Q: The target is the pilus assembly protein PilZ from Sphingomonadaceae: MAATLSDDRSEPRDEVHHRSSAMLADERRVTVLIVNLSPSGLMIRSDVAVGAGDWLFIRLPAVGDVRVVVRWALGGRIGCQLERPIPANRYHAVLGAMAG

The starting nanobody, numbered sequentially along its chain, is: EVQLVESGGGLVQPGGSLTLSCAASGSTSGIGGMAWYRQAPGKKRELVAGITRRGNTLYMDSVKGRFTISRDNAKNSVYLQMNSLRAEDTAVYYCAAWKRVPGNPYGPLKYWGQGTLVTVSS

Modelled complex:
Amino acid sequence: MAATLSDDRSEPRDEVHHRSSAMLADERRVTVLIVNLSPSGLMIRSDVAVGAGDWLFIRLPAVGDVRVVVRWALGGRIGCQLERPIPANRYHAVLGAMAG
Amino acid sequence: EVQLVESGGGLVQPGGSLTLSCAASGSTSGIGGMAWYRQAPGKKRELVAGITRRGNTLYMDSVKGRFTISRDNAKNSVYLQMNSLRAEDTAVYYCAAWKRVPGNPYGPLKYWGQGTLVTVSS
Repeated sequence: MAATLSDDRSEPRDEVHHRSSAMLADERRVTVLIVNLSPSGLMIRSDVAVGAGDWLFIRLPAVGDVRVVVRWALGGRIGCQLERPIPANRYHAVLGAMAG
Repeated sequence: EVQLVESGGGLVQPGGSLTLSCAASGSTSGIGGMAWYRQAPGKKRELVAGITRRGNTLYMDSVKGRFTISRDNAKNSVYLQMNSLRAEDTAVYYCAAWKRVPGNPYGPLKYWGQGTLVTVSS
């Protein structure tokens, strides 16, 4: 379904529950939980100390590592924007791999 | 303690080029990623480009294709080649670096430089 009128984003988000790997700026790897996704964005849960403007490399199924910039971090939830959107012809494969 | 010193800012005409440099000094063991940020008057500081120690790069859409980030790990230095400059690139540019602290569960420490001004004006 399309996002409501109160949603600032142009993309609907798909709820997921996918454990993955993220590389921090010091190249340390940590486990994160991806909790929603769209072609241009994702939200993860992690206790890692990142803030707005930081970047991460996050492993996604089907497309491999994606580069993201942190837009906000609050209470262990981290909102991220992808440097390059997941291509439309790959997005549903990514979702399908996370659902299974 | 890590100190970051930027250089290379200045006044340039639209369409021109500049190279920014940033050198890290002090306790530089464990420096991983480095990055350039910028802050225009009245706006928040924003990431421009980042680079890992292994050379993986990330660029914001507004600079992709015009700016190139690179680094020299032996000198603990990061560079930003800025081409095809536009008025909206006018900002103070800040260098940032992340230093790994062994045993810290919260990740690396982040350090900032003092900034170098880039003005793009006719």

A: The structures here are computed rather than measured, so every effect on binding is a prediction.

Q: Is I51W in the binder's CDR2 bad news for binding?

A: Yes, predicted binding suffers badly. I51 only grazes target W55, and with tryptophan there the binder has no reliable pose. That slight contact doesn't explain the loss, though the large ring may be hard to accommodate. The starting design remains the incumbent.

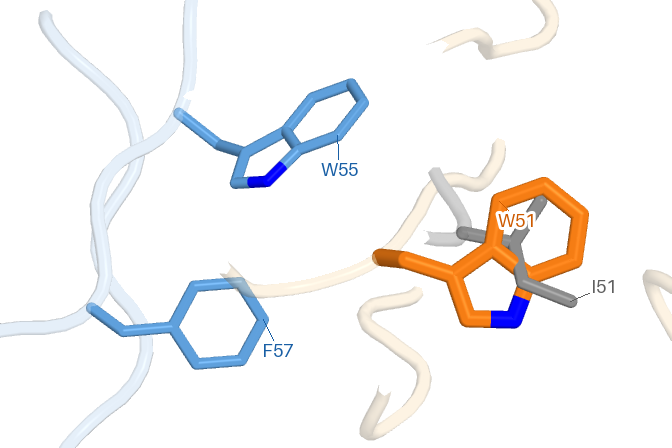
I51W laid onto the earlier pose near target W55 and F57, with the old side chain gray, the new one orange and target residues blue. These views use one predicted model apiece and draw its polar contacts as dashes; the text goes by what most predictions agree on, which may be fewer bonds.

Q: Would G33F/P105D help or hurt the interaction?

A: Hurt, severely, in the prediction. In CDR1, G33 makes a backbone-to-backbone hydrogen bond with target A25, while P105 in CDR3 brushes target R28. The variant has no dependable pose. A ring might obstruct that close backbone approach, but either replacement could be responsible.

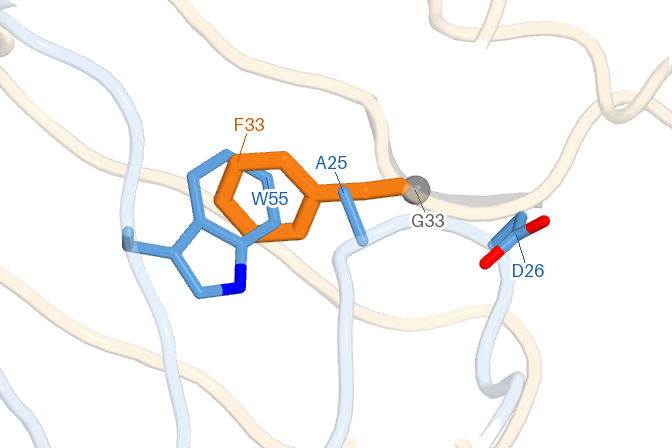
G33F laid onto the earlier pose beside target A25, D26 and W55.

Q: Tell me whether P108R binds better or worse than the incumbent.

A: Neither; modeled binding looks about equal. This CDR3 proline rests against target D26. Arginine instead reaches target A49 and V50, hydrogen bonds to the A49 backbone and forms a salt bridge with target D54. Elsewhere, binder Y106 gains packing while binder L58 and K64 lose some. The changes may cancel out, and the incumbent stays.

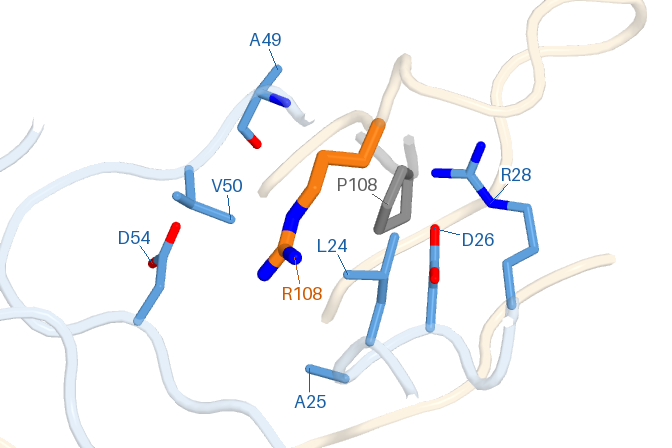
P108R among target D26, A49, V50 and D54.

Q: Is R54Y bad news for binding?

A: Yes, in this design predicted binding falls steeply. Binder R54, in CDR2, makes only glancing contact with target E27, and the variant cannot be placed with confidence. Losing a positive charge near a glutamate could matter, but so faint a contact doesn't account for the drop.

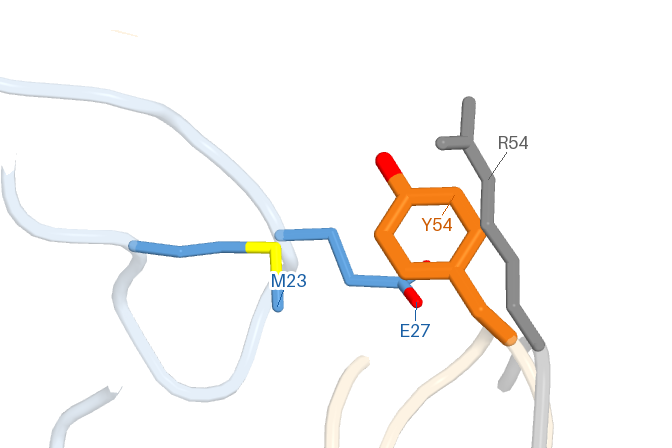
R54Y laid onto the earlier pose near target M23 and E27.

Q: Would L58F/R100L help or hurt?

A: Hurt, with a large predicted loss. L58 in CDR2 lies against target W55, R67, V69 and E83, and R100 in CDR3 against target D26. The variant adds bulk at one spot and removes a charge beside an acidic residue at the other. No reliable pose emerges, and the two effects can't be separated.

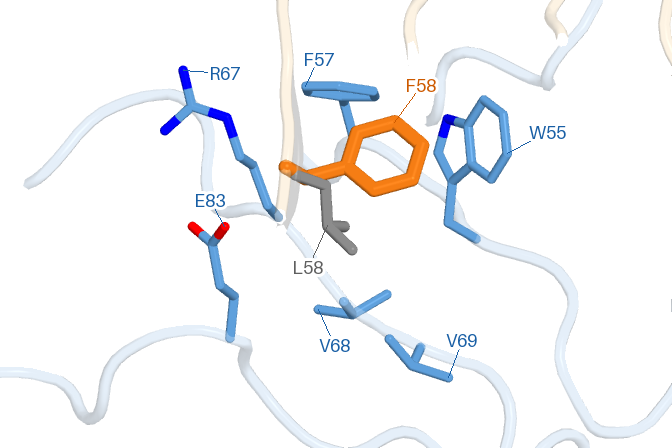
L58F laid onto the earlier pose among target W55, R67, V69 and E83.

Q: Does R54H/N104V leave binding better or worse?

A: Far worse, as modeled, with no trustworthy pose. In the incumbent, R54 skims target E27, and N104 in CDR3 hydrogen bonds to target R28 through its backbone. Valine has the same backbone groups, so any harm it does may come through loop shape.

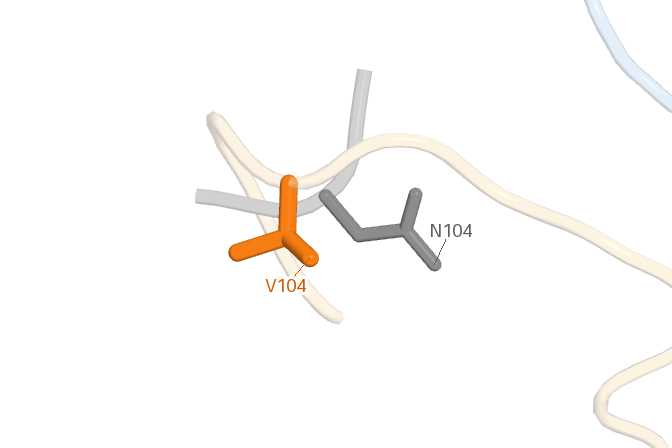
N104V laid onto the earlier pose, with no target residue close enough to draw.

Q: And G32F/N104A, is that bad news?

A: Yes, expected binding suffers greatly. G32 in CDR1 lightly touches target A25 and D26, and binder N104 has its backbone bond to target R28. The variant lacks a convincing pose. Both variants replacing N104 fare poorly, but each carries a second replacement that could be the cause.

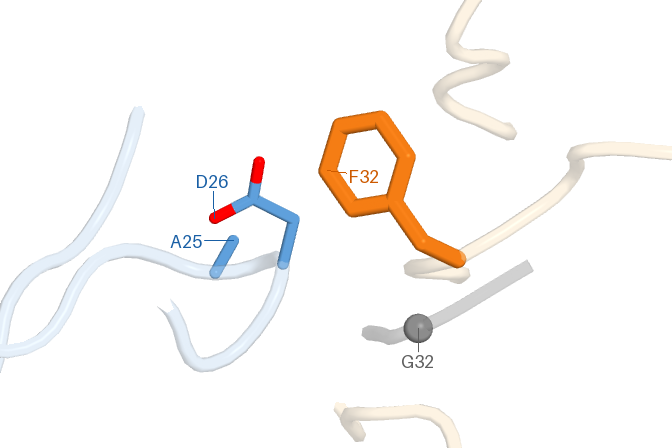
G32F beside target A25 and D26.

Q: Would L58I help or hurt the interaction?

A: Help: predicted binding improves, and this variant becomes the incumbent. Isoleucine keeps leucine's contacts with target W55, R67 and E83 but gives up V69, so the contacts alone don't explain the gain. The two side chains are hydrophobic and equal in size, which suggests that branching nearer the backbone suits this spot against the target's strands.

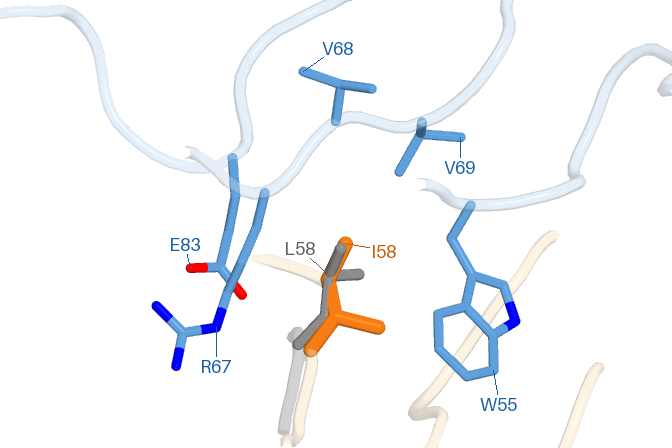
L58I among target W55, R67, V68, V69 and E83.

Q: Tell me whether G32S/G107E binds better or worse than that new incumbent.

A: Worse, by prediction, so neither replacement is kept. S32 settles against target D26, which glycine only grazes. In CDR3, G107 brushes target L24, R28 and V48, whereas E107 just reaches target A49. Binder N56 and P105 gain packing, but the N104 bond to target R28 and the P108 contact with target D26 disappear. A shift in CDR3 may outweigh the gains.

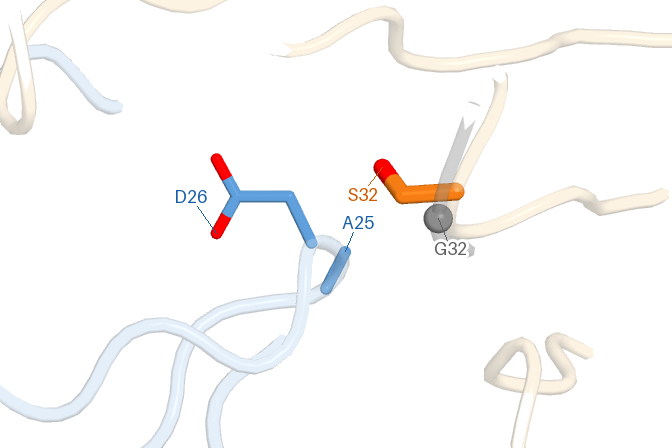
G32S next to target A25 and D26.

Q: Is T52S/Y106L bad news for binding?

A: Yes, computed binding suffers. T52 in CDR2 hydrogen bonds to target E27 and nestles against E27, W55 and F57; serine, a methyl group smaller, hardly engages them. In CDR3, L106 retains tyrosine's backbone bond with target A49. That points toward T52S as the costly replacement, though no variant isolates it.

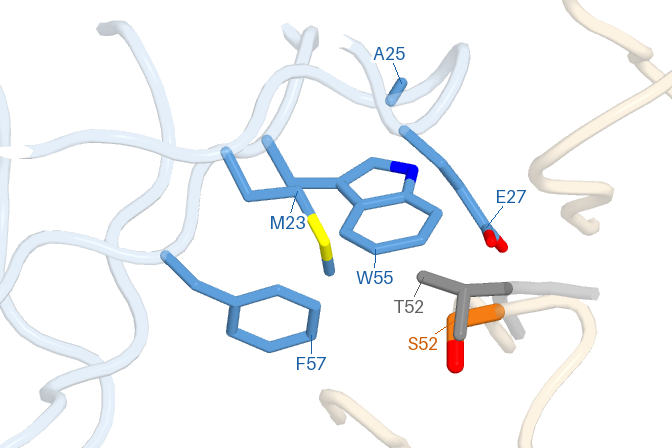
T52S near target E27, W55 and F57.

Q: Would G33L/I51D help or hurt?

A: Hurt, and heavily, according to the prediction. The incumbent has G33 bonded to the backbone of target A25 and I51 skimming target W55, while the variant has no credible pose. Leucine could crowd that bond, and aspartate puts a charge at a position that usually faces a nanobody's core. Either might be enough.

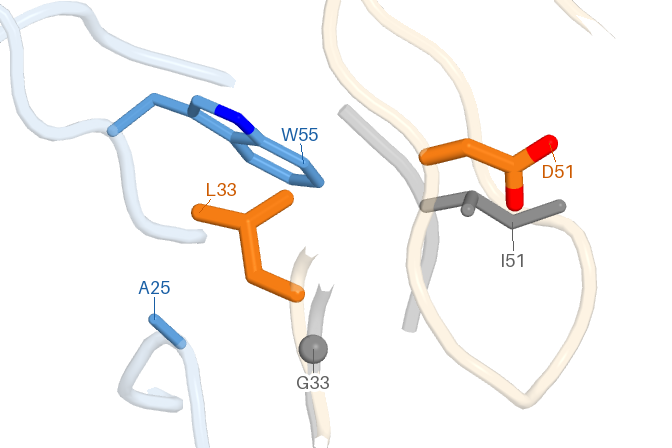
G33L/I51D with target A25 and W55.

Q: Does W98I/P105L, both in CDR3, leave binding better or worse?

A: Better, as predicted from the structures, and both join L58I in the incumbent. I98 keeps tryptophan's contacts with target A25 and W55 and adds D26. L105, like proline, only brushes target R28, and binder N104 loses its bond to that arginine. The smaller side chain at 98 may fit more snugly, but removing the proline's constraint could also contribute.

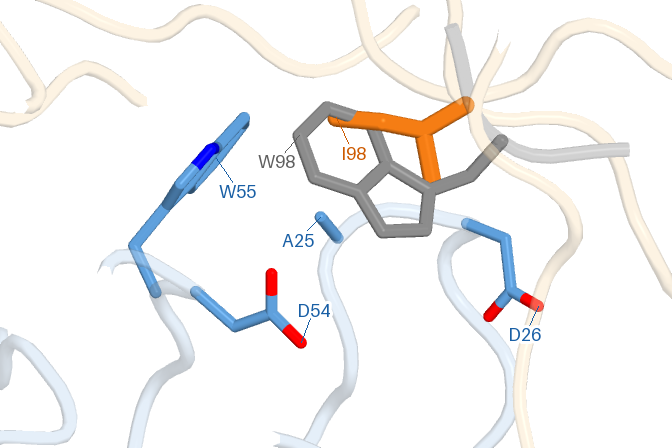
W98I among target A25, D26, D54 and W55.

Q: Is G50A bad news for binding?

A: Yes, predicted binding drops sharply. G50 in CDR2 sits just within reach of target W55, and adding a single methyl group leaves no reliable pose. There is probably no room for a side chain, or the backbone needs a shape that favors glycine. A residue can matter while making very little contact.

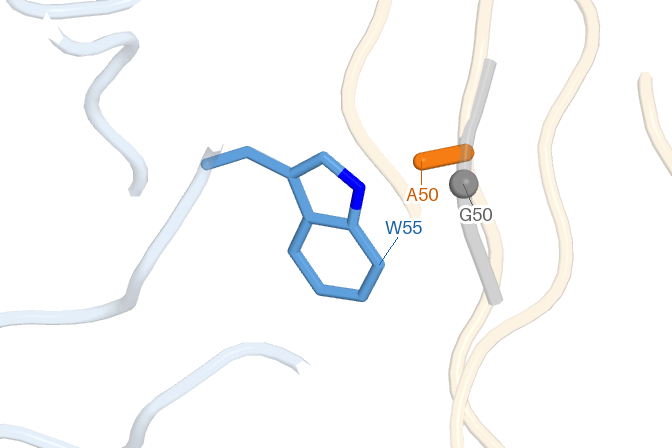
G50A beside target W55.

Q: Would going back to proline with L105P help or hurt?

A: Neither, really; modeled binding is about level, so L105 stays. Leucine grazes target R28, proline makes no consistent contact, and binder I98 loses its packing with target A25. Since the residue at 105 makes so little difference, W98I is the likely source of that pair's improvement.

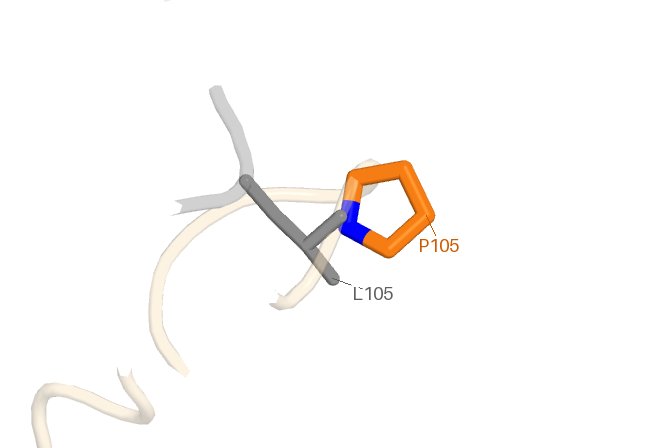
L105P with the old binder laid onto the new pose and no target residue close enough to draw.

Q: Tell me whether G107V/P108S binds better or worse than the incumbent.

A: Better in the prediction, and both replacements carry forward. V107, like glycine, only skims target R28 and A49. Where P108 leans on target D26, S108 hydrogen bonds to both D26 and R28. Binder N104 also regains its bond to target R28, and Y106 gains contact with target D47. A small polar residue plausibly suits this charged patch, although valine may help by shaping the loop.

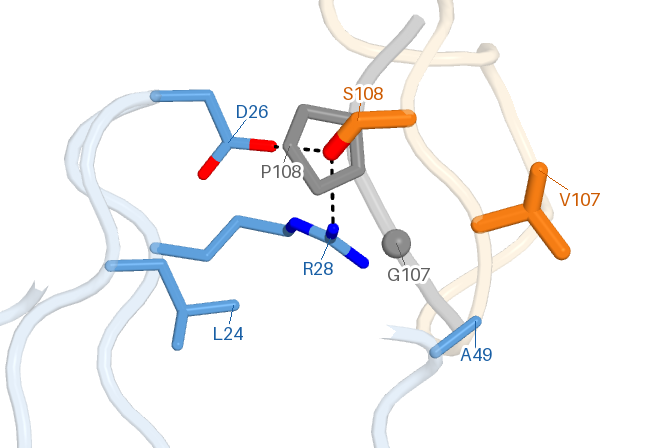
G107V/P108S among target L24, D26, R28 and A49.

Q: Is Y59F/Y106F bad news for binding?

A: No, it's neutral news for predicted binding, and the incumbent stands. Each replacement removes a hydroxyl. F59 in CDR2 keeps the backbone bond to target E83, while F106 keeps the packing with target D47 and V48 and the backbone bond with A49. Neither hydroxyl appears necessary.

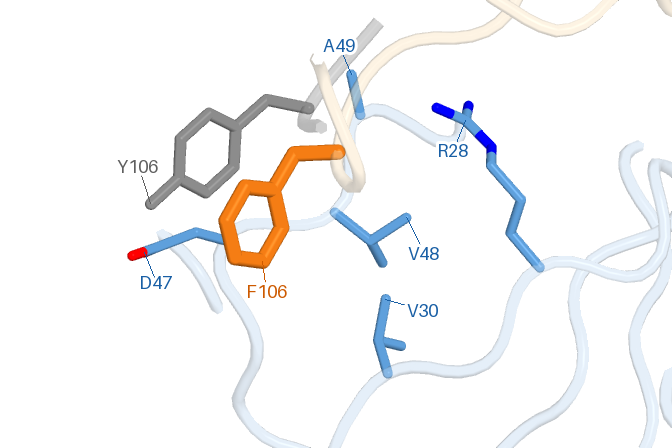
Y106F near target D47, V48 and A49.

Q: Would G33V/L105I help or hurt the interaction?

A: Hurt, by a wide predicted margin. In the incumbent, G33 and L105 use their backbones to bond with target A25 and R28, respectively. The variant has no dependable pose. Phenylalanine, leucine and valine at 33 all accompany large losses, suggesting a tight space, though none is tested alone.

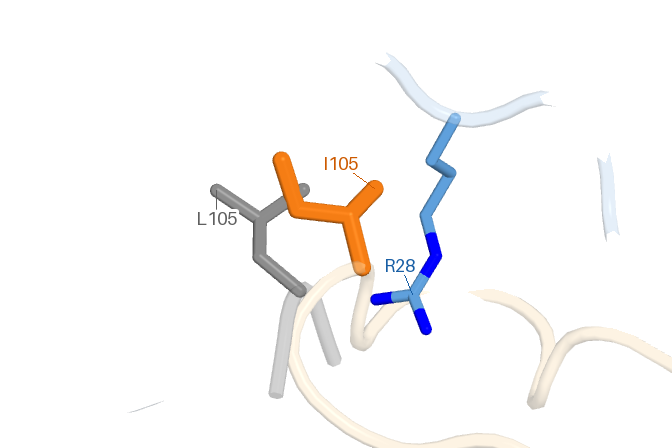
L105I laid onto the earlier pose beside target R28.

Q: On the current incumbent, does R54Y leave binding better or worse?

A: Neither; computed binding looks about equal, and arginine stays. Binder R54 now has a salt bridge, a backbone hydrogen bond and packing with target E27. Tyrosine keeps only the packing, but binder R53 gains contact with target E27 and S108 with target D26, perhaps compensating. The same replacement is very costly in the starting design, so its effect depends on the rest of the binder.

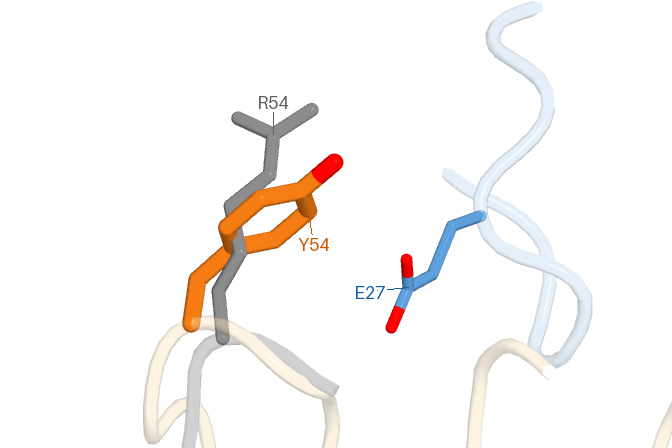
R54Y beside target E27.

Q: Is G50F/I58K bad news for binding?

A: Yes, predicted binding is far weaker, with no reliable pose. G50 grazes target W55, and I58 fits against target W55, R67, V68 and E83. Since even alanine at 50 is damaging, phenylalanine could explain the loss by itself. Lysine may add to it by bringing a positive charge near target R67.

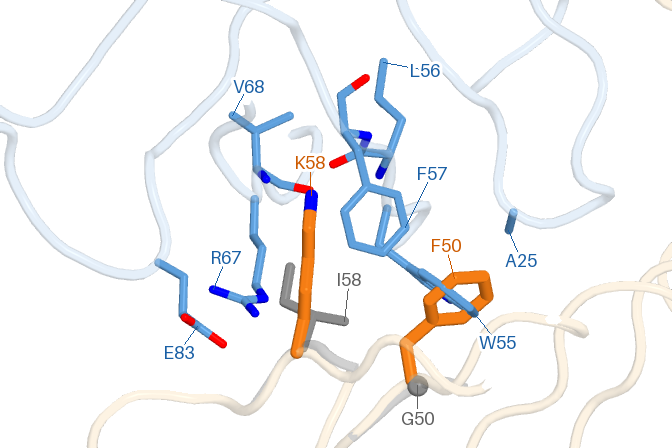
G50F/I58K laid onto the earlier pose among target W55, F57, R67, V68 and E83.

Q: Which design comes out best overall?

A: The one carrying L58I/W98I/P105L/G107V/P108S, which has a confidently modeled interface and is predicted to bind far better than the start: EVQLVESGGGLVQPGGSLTLSCAASGSTSGIGGMAWYRQAPGKKRELVAGITRRGNTIYMDSVKGRFTISRDNAKNSVYLQMNSLRAEDTAVYYCAAIKRVPGNLYVSLKYWGQGTLVTVSS

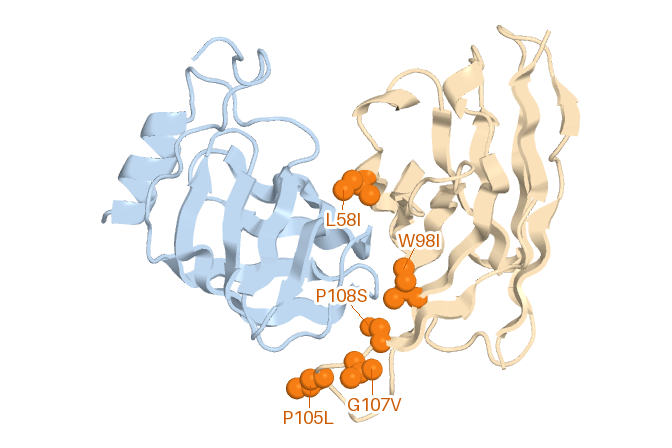
The whole final complex, with the target pale blue, the binder pale orange and the side chains that differ from the start as orange spheres.

Q: What does this target want from a binder?

A: The predictions favor compact, mostly nonpolar side chains around target W55, which is contacted by binder A35, L47, T52, I58 and I98. Isoleucine does better than leucine at 58 and apparently better than tryptophan at 98, and threonine looks preferable to serine at 52.

Along target A25 to R28, they favor polar partners. Binder S108 hydrogen bonds to target D26 and R28, in a loop that also carries V107, and R100 bonds to the backbone of target D26. Binder G33, R53, R54, N104 and L105 bond to this stretch through their own backbones, so loop shape probably matters as well as side chains.

Elsewhere, binder Y37 bonds to target G53, and the backbones of binder T57, Y59 and Y106 bond to target R67, E83 and A49. Tyrosine or phenylalanine serves at 59 and 106. Binder R54, K64 and K110 form salt bridges with target E27, E83 and D54, respectively, though the first appears dispensable in the final design.

The clearest things to avoid are a side chain at binder position 50 and tryptophan at 51. With less certainty, because the evidence comes from paired replacements, the predictions also disfavor replacing G33, putting a charge at 51, and placing phenylalanine or lysine at 58.